Minibinder variants against a single-stranded DNA-binding protein

The target is a single-stranded DNA-binding protein from Thomasclavelia.

Target sequence: MFNTNQLCGTIFDMKYGIKEKSNTPFLDFILKIKRDENDIYDLLDCSLYGKKAERFYKEAKDGDLVIVTGEYRSSRIIVGGTLQERYSHFLINKYKILRA

Starting binder sequence: EPLRRYFVESEGRRYLATVRGNHLRVFSLETGKLVNKLSWIMSEDDDSELIDAFTRGNRVWLVFQDPKTKALSFFTMELKQ

Backbone model:
Amino acid sequence: MFNTNQLCGTIFDMKYGIKEKSNTPFLDFILKIKRDENDIYDLLDCSLYGKKAERFYKEAKDGDLVIVTGEYRSSRIIVGGTLQERYSHFLINKYKILRA
Amino acid sequence: EPLRRYFVESEGRRYLATVRGNHLRVFSLETGKLVNKLSWIMSEDDDSELIDAFTRGNRVWLVFQDPKTKALSFFTMELKQ
């Protein structure tokens, strides 16, 4: 079994921080992906950690076009054995920041 | 860095796509002018390589391959006239 995916879109709402306990850099942003022939966009939560997050933050900005490769992750909140809520995000392993 | 060349055709027009390092340039063979360009900055552990370029419709497609896993990644853009 494997979980490897590629996405291409534009960066929106990029936020950089450092995890308090581990002192690990992290970067979160929304990847905005246009569906084919209309003005409908998918908004996908993306995350980077460590030195990649630091370097990405230095080199990229909101509005940049990127290709990202990573793992699709989901989290669930279960209360009393019943699924209450499901979240998904994209954990980035590799990236290409595009310049036209 | 090695230069790669791809001769492609779209809608009766001929183009030369060149790739050197992380830089793509597309030239119209009818006019001799640069009609598209693209460069990219990769994460340090991304060692993917461009292995193909082709056209479909009015778009050029680029195919990158990870040399270890053989996984493919794609990018496409509209060819300018």
């Amino acid at each position: 079994m494997f979980n490897t995916n590629q996405l291409c879109g534009t960066i929106f709402d990029m936020k950089y921080g450092i995890k308090e306990k581990s002192n690990t850099p992290f970067l979160d942003f929304i990847l905005k992906i246009k569906r084919d022939e209309n003005d409908i966009y998918d908004l996908l939560d993306c995350s980077l950690y460590g030195k990649k997050a630091e370097r990405f933050y230095k080199e990229a900005k909101d509005g940049d076009l990127v290709i990202v490769t990573g793992e699709y992750r989901s989290s669930r909140i279960i209360v009393g054995g019943t699924l209450q809520e499901r979240y998904s995000h994209f954990l980035i392993n590799k990236y290409k920041i595009l310049r036209a | 860095e090695p230069l790669r060349r791809y001769f492609v055709e779209s809608e009766g027009r001929r183009y030369l796509a060149t790739v050197r390092g992380n830089h793509l340039r597309v030239f119209s063979l009818e006019t001799g002018k640069l009609v598209n360009k693209l460069s990219w900055i990769m994460s340090e552990d991304d060692d993917s390589e461009l292995i193909d370029a082709f056209t479909r419709g009015n778009r050029v497609w680029l195919v990158f391959q990870d040399p270890k896993t053989k996984a493919l990644s794609f990018f496409t853009m509209e060819l300018k006239q």

Every structure and outcome here comes from computational prediction, and none has been measured.

Q: Binder loop residue D46 lies against target K94 and forms a salt bridge with target K96. Is D46F predicted to enhance affinity, reduce it or be neutral?

A: It greatly reduces predicted affinity, so the starting design remains the parent. The mutant cannot be placed reliably on the target. Removing a negative charge beside the lysines is the likely cause.

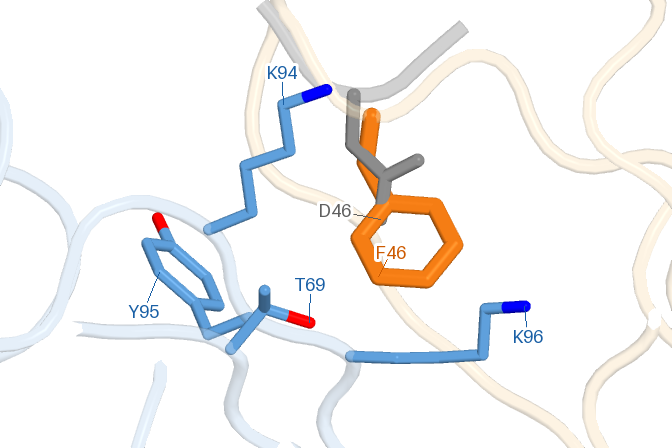
D46F near target K94, Y95 and K96, with the old side chain gray, the new one orange and target residues blue. These views use one predicted model apiece and draw its polar contacts as dashes; the discussion ignores those that don't recur across predictions.

Q: On binder strand 4, S39 and I41 make backbone hydrogen bonds with target R99 and I97, respectively. Do S39W and I41F together tighten or loosen the modelled complex?

A: They loosen it. The backbone bonds survive, W39 meets target R99, and F41 meets target E59, I97 and R99, but binder W40 leaves target K96. The rings may crowd the paired strands, though neither change is isolated.

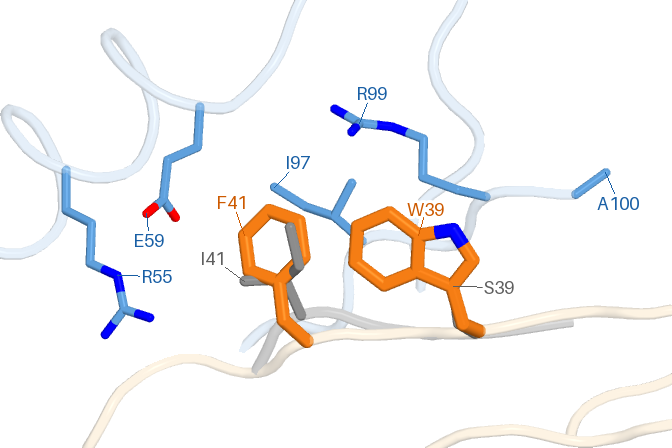
S39W and I41F with target E59, I97 and R99.

Q: Binder loop residue S48 hydrogen-bonds to target K96. Does the S48D mutant lose predicted affinity?

A: No, it gains predicted affinity and becomes the parent. D48 forms salt bridges with target K94 and K96, whose positive charges probably suit a carboxylate better than a neutral hydroxyl.

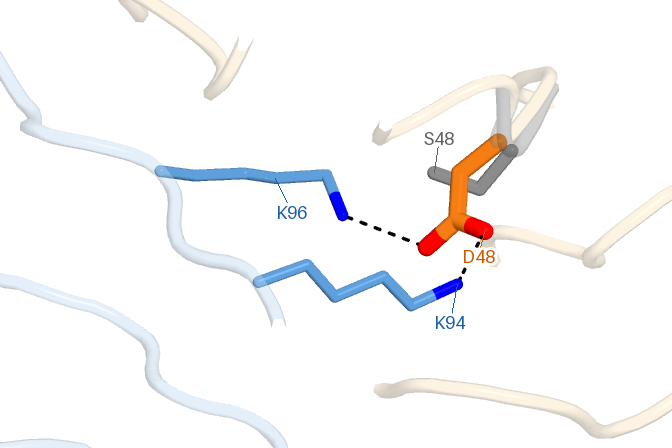
S48D with target K94 and K96.

Q: Binder loop residue D45 forms a salt bridge with target K52. Does D45E improve predicted binding?

A: No, predicted binding is about the same, and the parent keeps D45. The longer glutamate makes the same bridge, suggesting that either acid can reach.

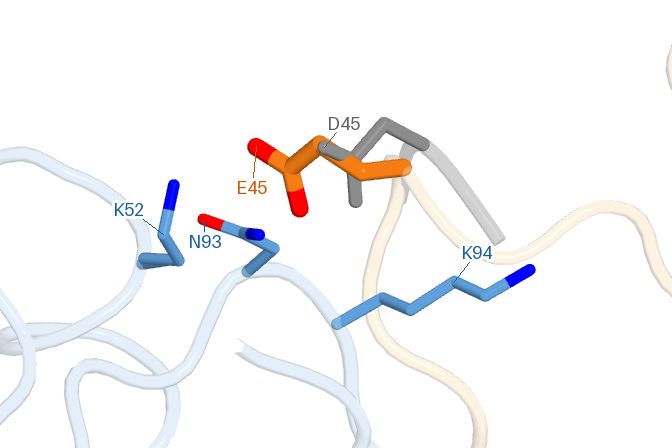
D45E with target K52, N93 and K94.

Q: Binder D48 pairs with target K94 and K96. Is D48K expected to enhance affinity, reduce it or be neutral?

A: It sharply reduces expected affinity. K48 loses the salt bridges and only grazes target Q6 and K96. The target lysines probably repel its positive charge.

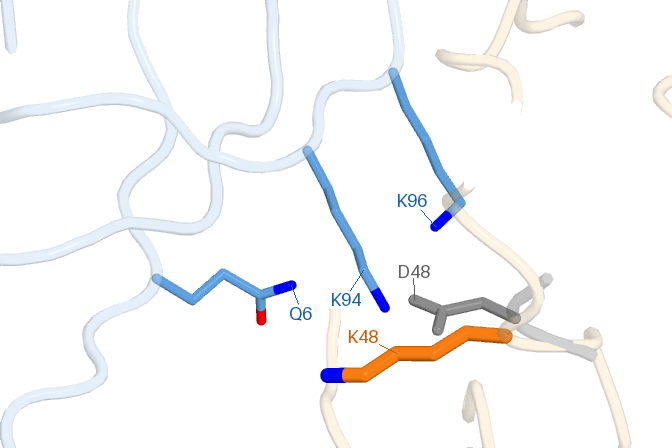
D48K with target Q6, K94 and K96.

Q: In the parent, W40 on strand 4 rests against target K96 and L98. Does W40L tighten or loosen the modelled complex?

A: It loosens it. L40 retains only target L98. Neighbouring binder residues gain contacts, but binder D48 and D66 lose their bridges to target K94. The large indole may help hold the interface in alignment.

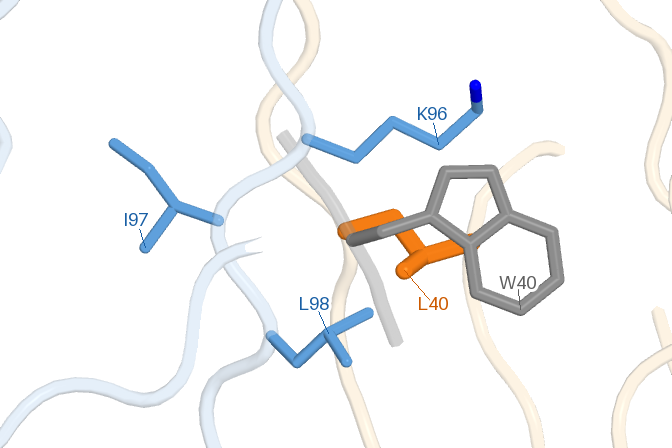
W40L with target K96, I97 and L98.

Q: M42, on binder strand 4, contacts target K96. Does the M42S mutant lose predicted affinity?

A: No, predicted affinity is roughly preserved, and the parent keeps M42. Serine merely brushes target Y95 and K96, so methionine's packing appears to contribute little.

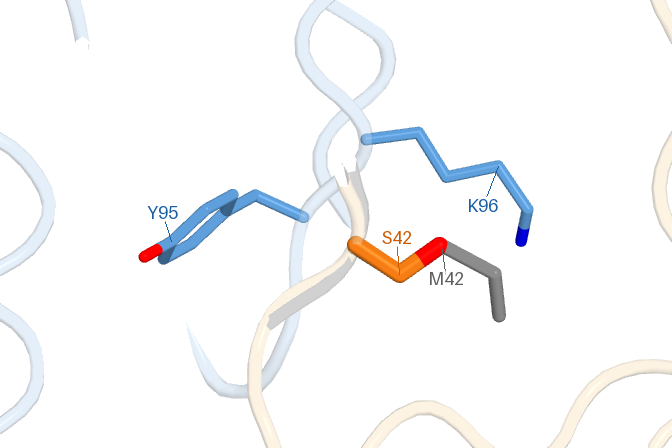
M42S with target Y95 and K96.

Q: Binder D46 touches target K94 and pairs with target K96. Does D46W improve predicted binding?

A: No, it is a predicted regression. W46 spreads across target I67, V68, T69 and K94 through K96, but its own salt bridge is gone, and binder D48 and D66 lose theirs to target K94. The added surface apparently cannot replace charge pairing.

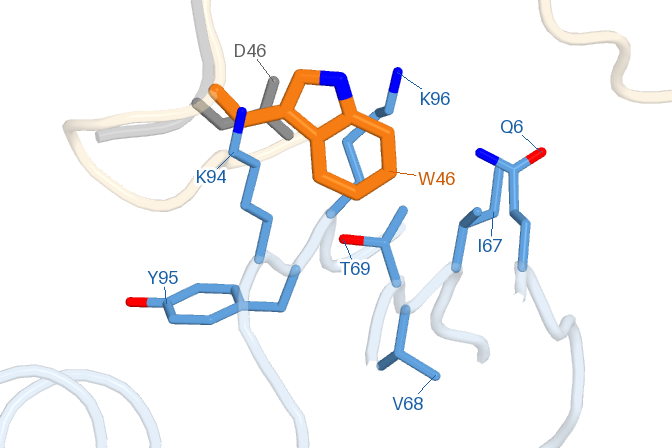
D46W with target I67, V68, T69 and K94 through K96.

Q: S73, on binder strand 7, hydrogen-bonds to target Q6. Is S73D predicted to enhance affinity, reduce it or be neutral?

A: It reduces predicted affinity. D73 keeps the bond and sits against target Q6, so the contacts do not explain the loss. One possibility is the cost of partly burying a charge.

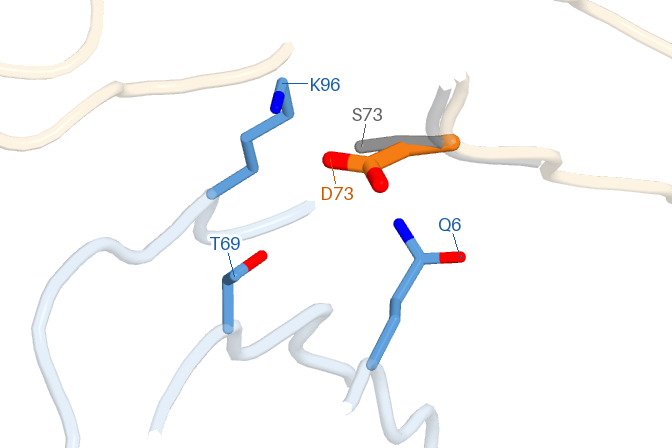
S73D with target Q6, T69 and K96.

Q: L38, on binder strand 4, has only glancing contact with target L98 and R99. Does L38D tighten or loosen the modelled complex?

A: It loosens it severely, leaving no dependable prediction of how the chains meet. Aspartate is poorly suited to strands and to nonpolar surroundings, so it may unsettle the strand that pairs with the target.

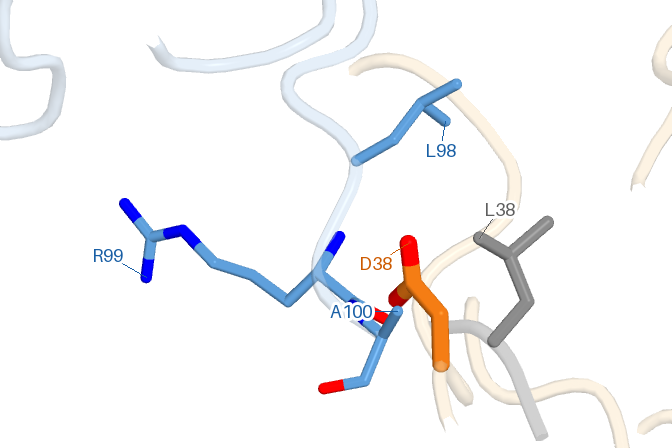
L38D laid onto the parent's pose, with target L98, R99 and A100.

Q: The parent still has S73, hydrogen-bonded to target Q6. Does the S73T mutant lose predicted affinity?

A: No, it gains predicted affinity, and S73T joins S48D in the parent. T73 keeps the bond while nestling against target Q6 and I67. Threonine probably helps by adding a methyl group while retaining an uncharged hydroxyl, and it also favors strands.

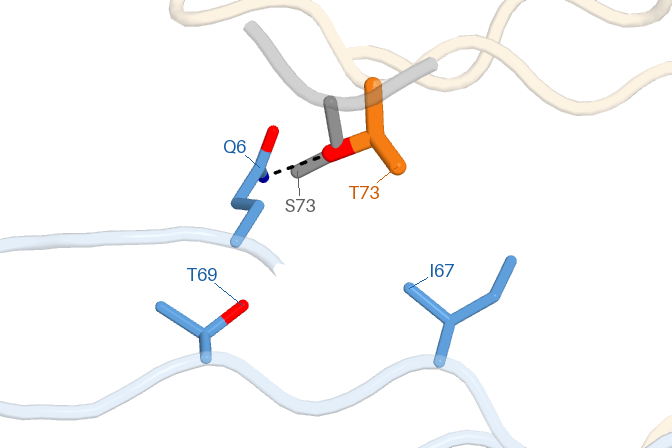
S73T with target Q6, I67 and T69.

Q: F75, on binder strand 7, covers target C8, L65, I67 and L98. Does F75V improve predicted binding?

A: No, predicted binding worsens. V75 only skims target I67 and L98. Valine is hydrophobic too, but seems too short to cover this nonpolar patch.

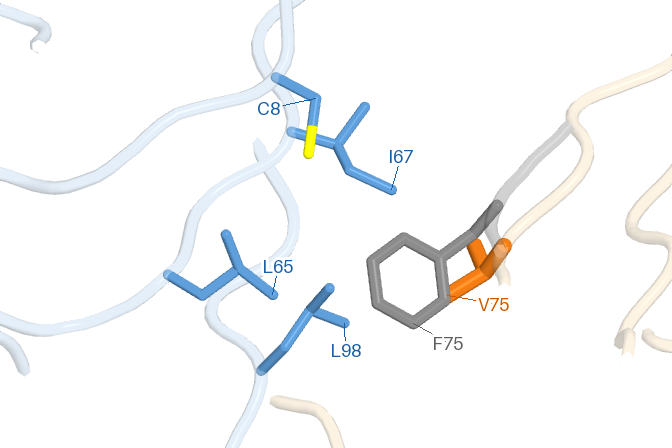
F75V with target C8, L65, I67 and L98.

Q: Binder K37, on strand 4, touches target A100, and binder loop residue E44 forms a salt bridge with target R55. Are K37M and E44W together expected to enhance affinity, reduce it or be neutral?

A: They reduce expected affinity. M37 scarcely reaches the target, while W44 lies along target K51, K52 and R55 with no salt bridge. Binder D66 also loses its bridge to target K94. Lost charge pairing is a plausible cause, but the two changes cannot be judged separately.

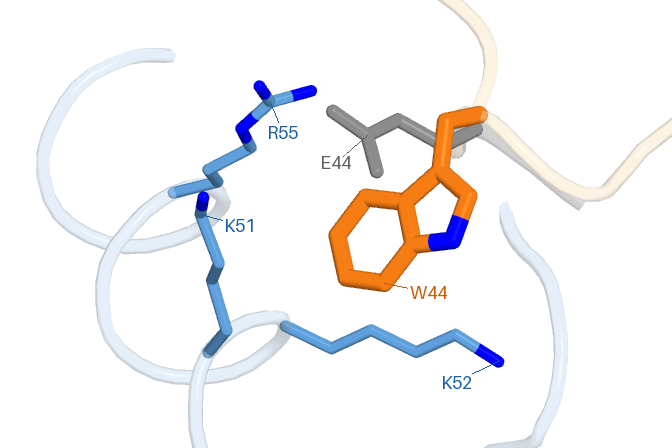
E44W with target K51, K52 and R55.

Q: Binder loop residue D47 makes no lasting contact with the target. Does D47N tighten or loosen the modelled complex?

A: Neither, and the parent keeps D47. N47 also stays clear of the target, suggesting that this loop's charges matter mainly where they have a partner.

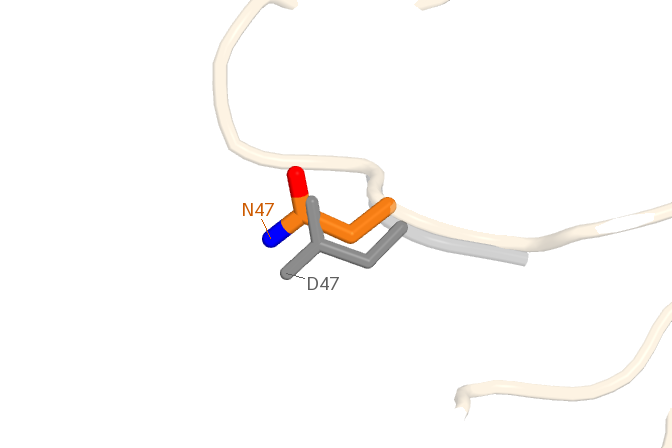
D47N, with no target residue near enough to draw.

Q: A53, on binder strand 5, has no consistent target contact, while F64, on binder strand 6, touches target K96. Does the mutant with A53V and F64W lose predicted affinity?

A: No, it gains predicted affinity, and both changes enter the parent. W64 reaches target I67 as well as K96, binder D46 adds a bridge to target K94, and V53 stays out of contact. The larger ring may fill space and valine may steady its strand, but neither can be credited alone.

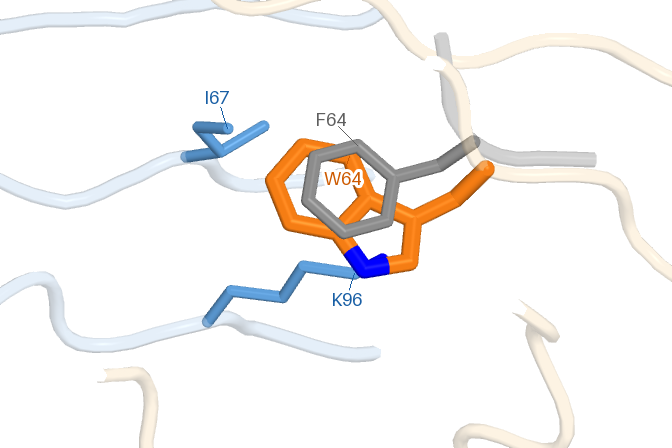
F64W with target I67 and K96.

Q: Binder loop residue S43 touches target Y95 and hydrogen-bonds to its backbone. Does S43D improve predicted binding?

A: No, predicted binding is about level, and the parent keeps S43. D43 retains the hydrogen bonds and adds salt bridges to target K52 and R55, while binder D45 loses its packing against target K52. The contacts do not clearly explain why nothing is gained, though neighbouring acids already pair with these partners.

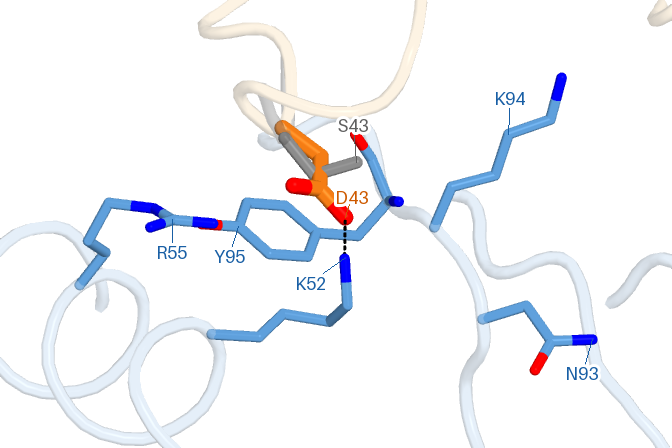
S43D with target K52, R55 and Y95.

Q: Binder I41 touches target E59 and shares a backbone hydrogen bond with target I97, while binder D48 bridges target K94 and K96. Are I41Y and D48W together predicted to enhance affinity, reduce it or be neutral?

A: They greatly reduce predicted affinity. Y41 keeps the backbone bond and lies against target E59 and I97, but W48 contacts only target Q6. Target K94 also loses its bridges from binder D46 and D66, pairing with binder D47 instead. A disrupted charge network would fit the D48K result, although I41Y may contribute.

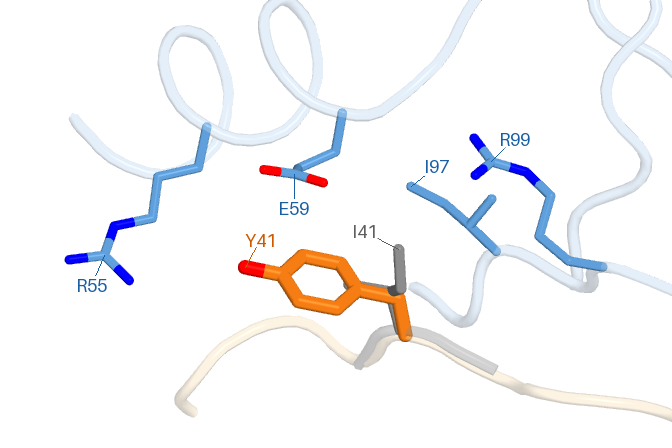
I41Y with target E59, I97 and R99.

The best design overall carries S48D, A53V, F64W and S73T. It is predicted to bind far better than the start, with a confidently modelled interface.

Final binder sequence: EPLRRYFVESEGRRYLATVRGNHLRVFSLETGKLVNKLSWIMSEDDDDELIDVFTRGNRVWLVWQDPKTKALTFFTMELKQ

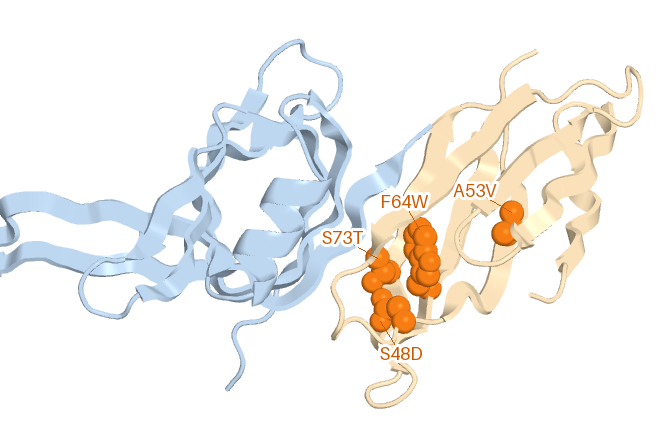
The final complex, with the target pale blue, the binder pale orange and side chains that differ from the start as orange spheres.

The predictions favor a binder that pairs its backbone at 39, 41 and 43 with target R99, I97 and Y95, and meets the target's basic residues with acids. Binder D46 and D48 appear central, joining D66 around target K94 and K96, while binder E44 and D45 pair with target R55 and K52. The target's nonpolar surface around I67 and L98 favors large aromatics at binder 40 and 75, with threonine at 73 beside target Q6. Binder W64 is favored in combination with V53. Binder positions 42, 43, 45 and 47 tolerate the changes tried, without gain.

The predictions argue against aromatics at binder 46, lysine at 48, aspartate at 38 or 73, and smaller side chains at 40 or 75. Aromatics at binder 39, 41, 44 and 48 also fare poorly, though each appears only alongside another change.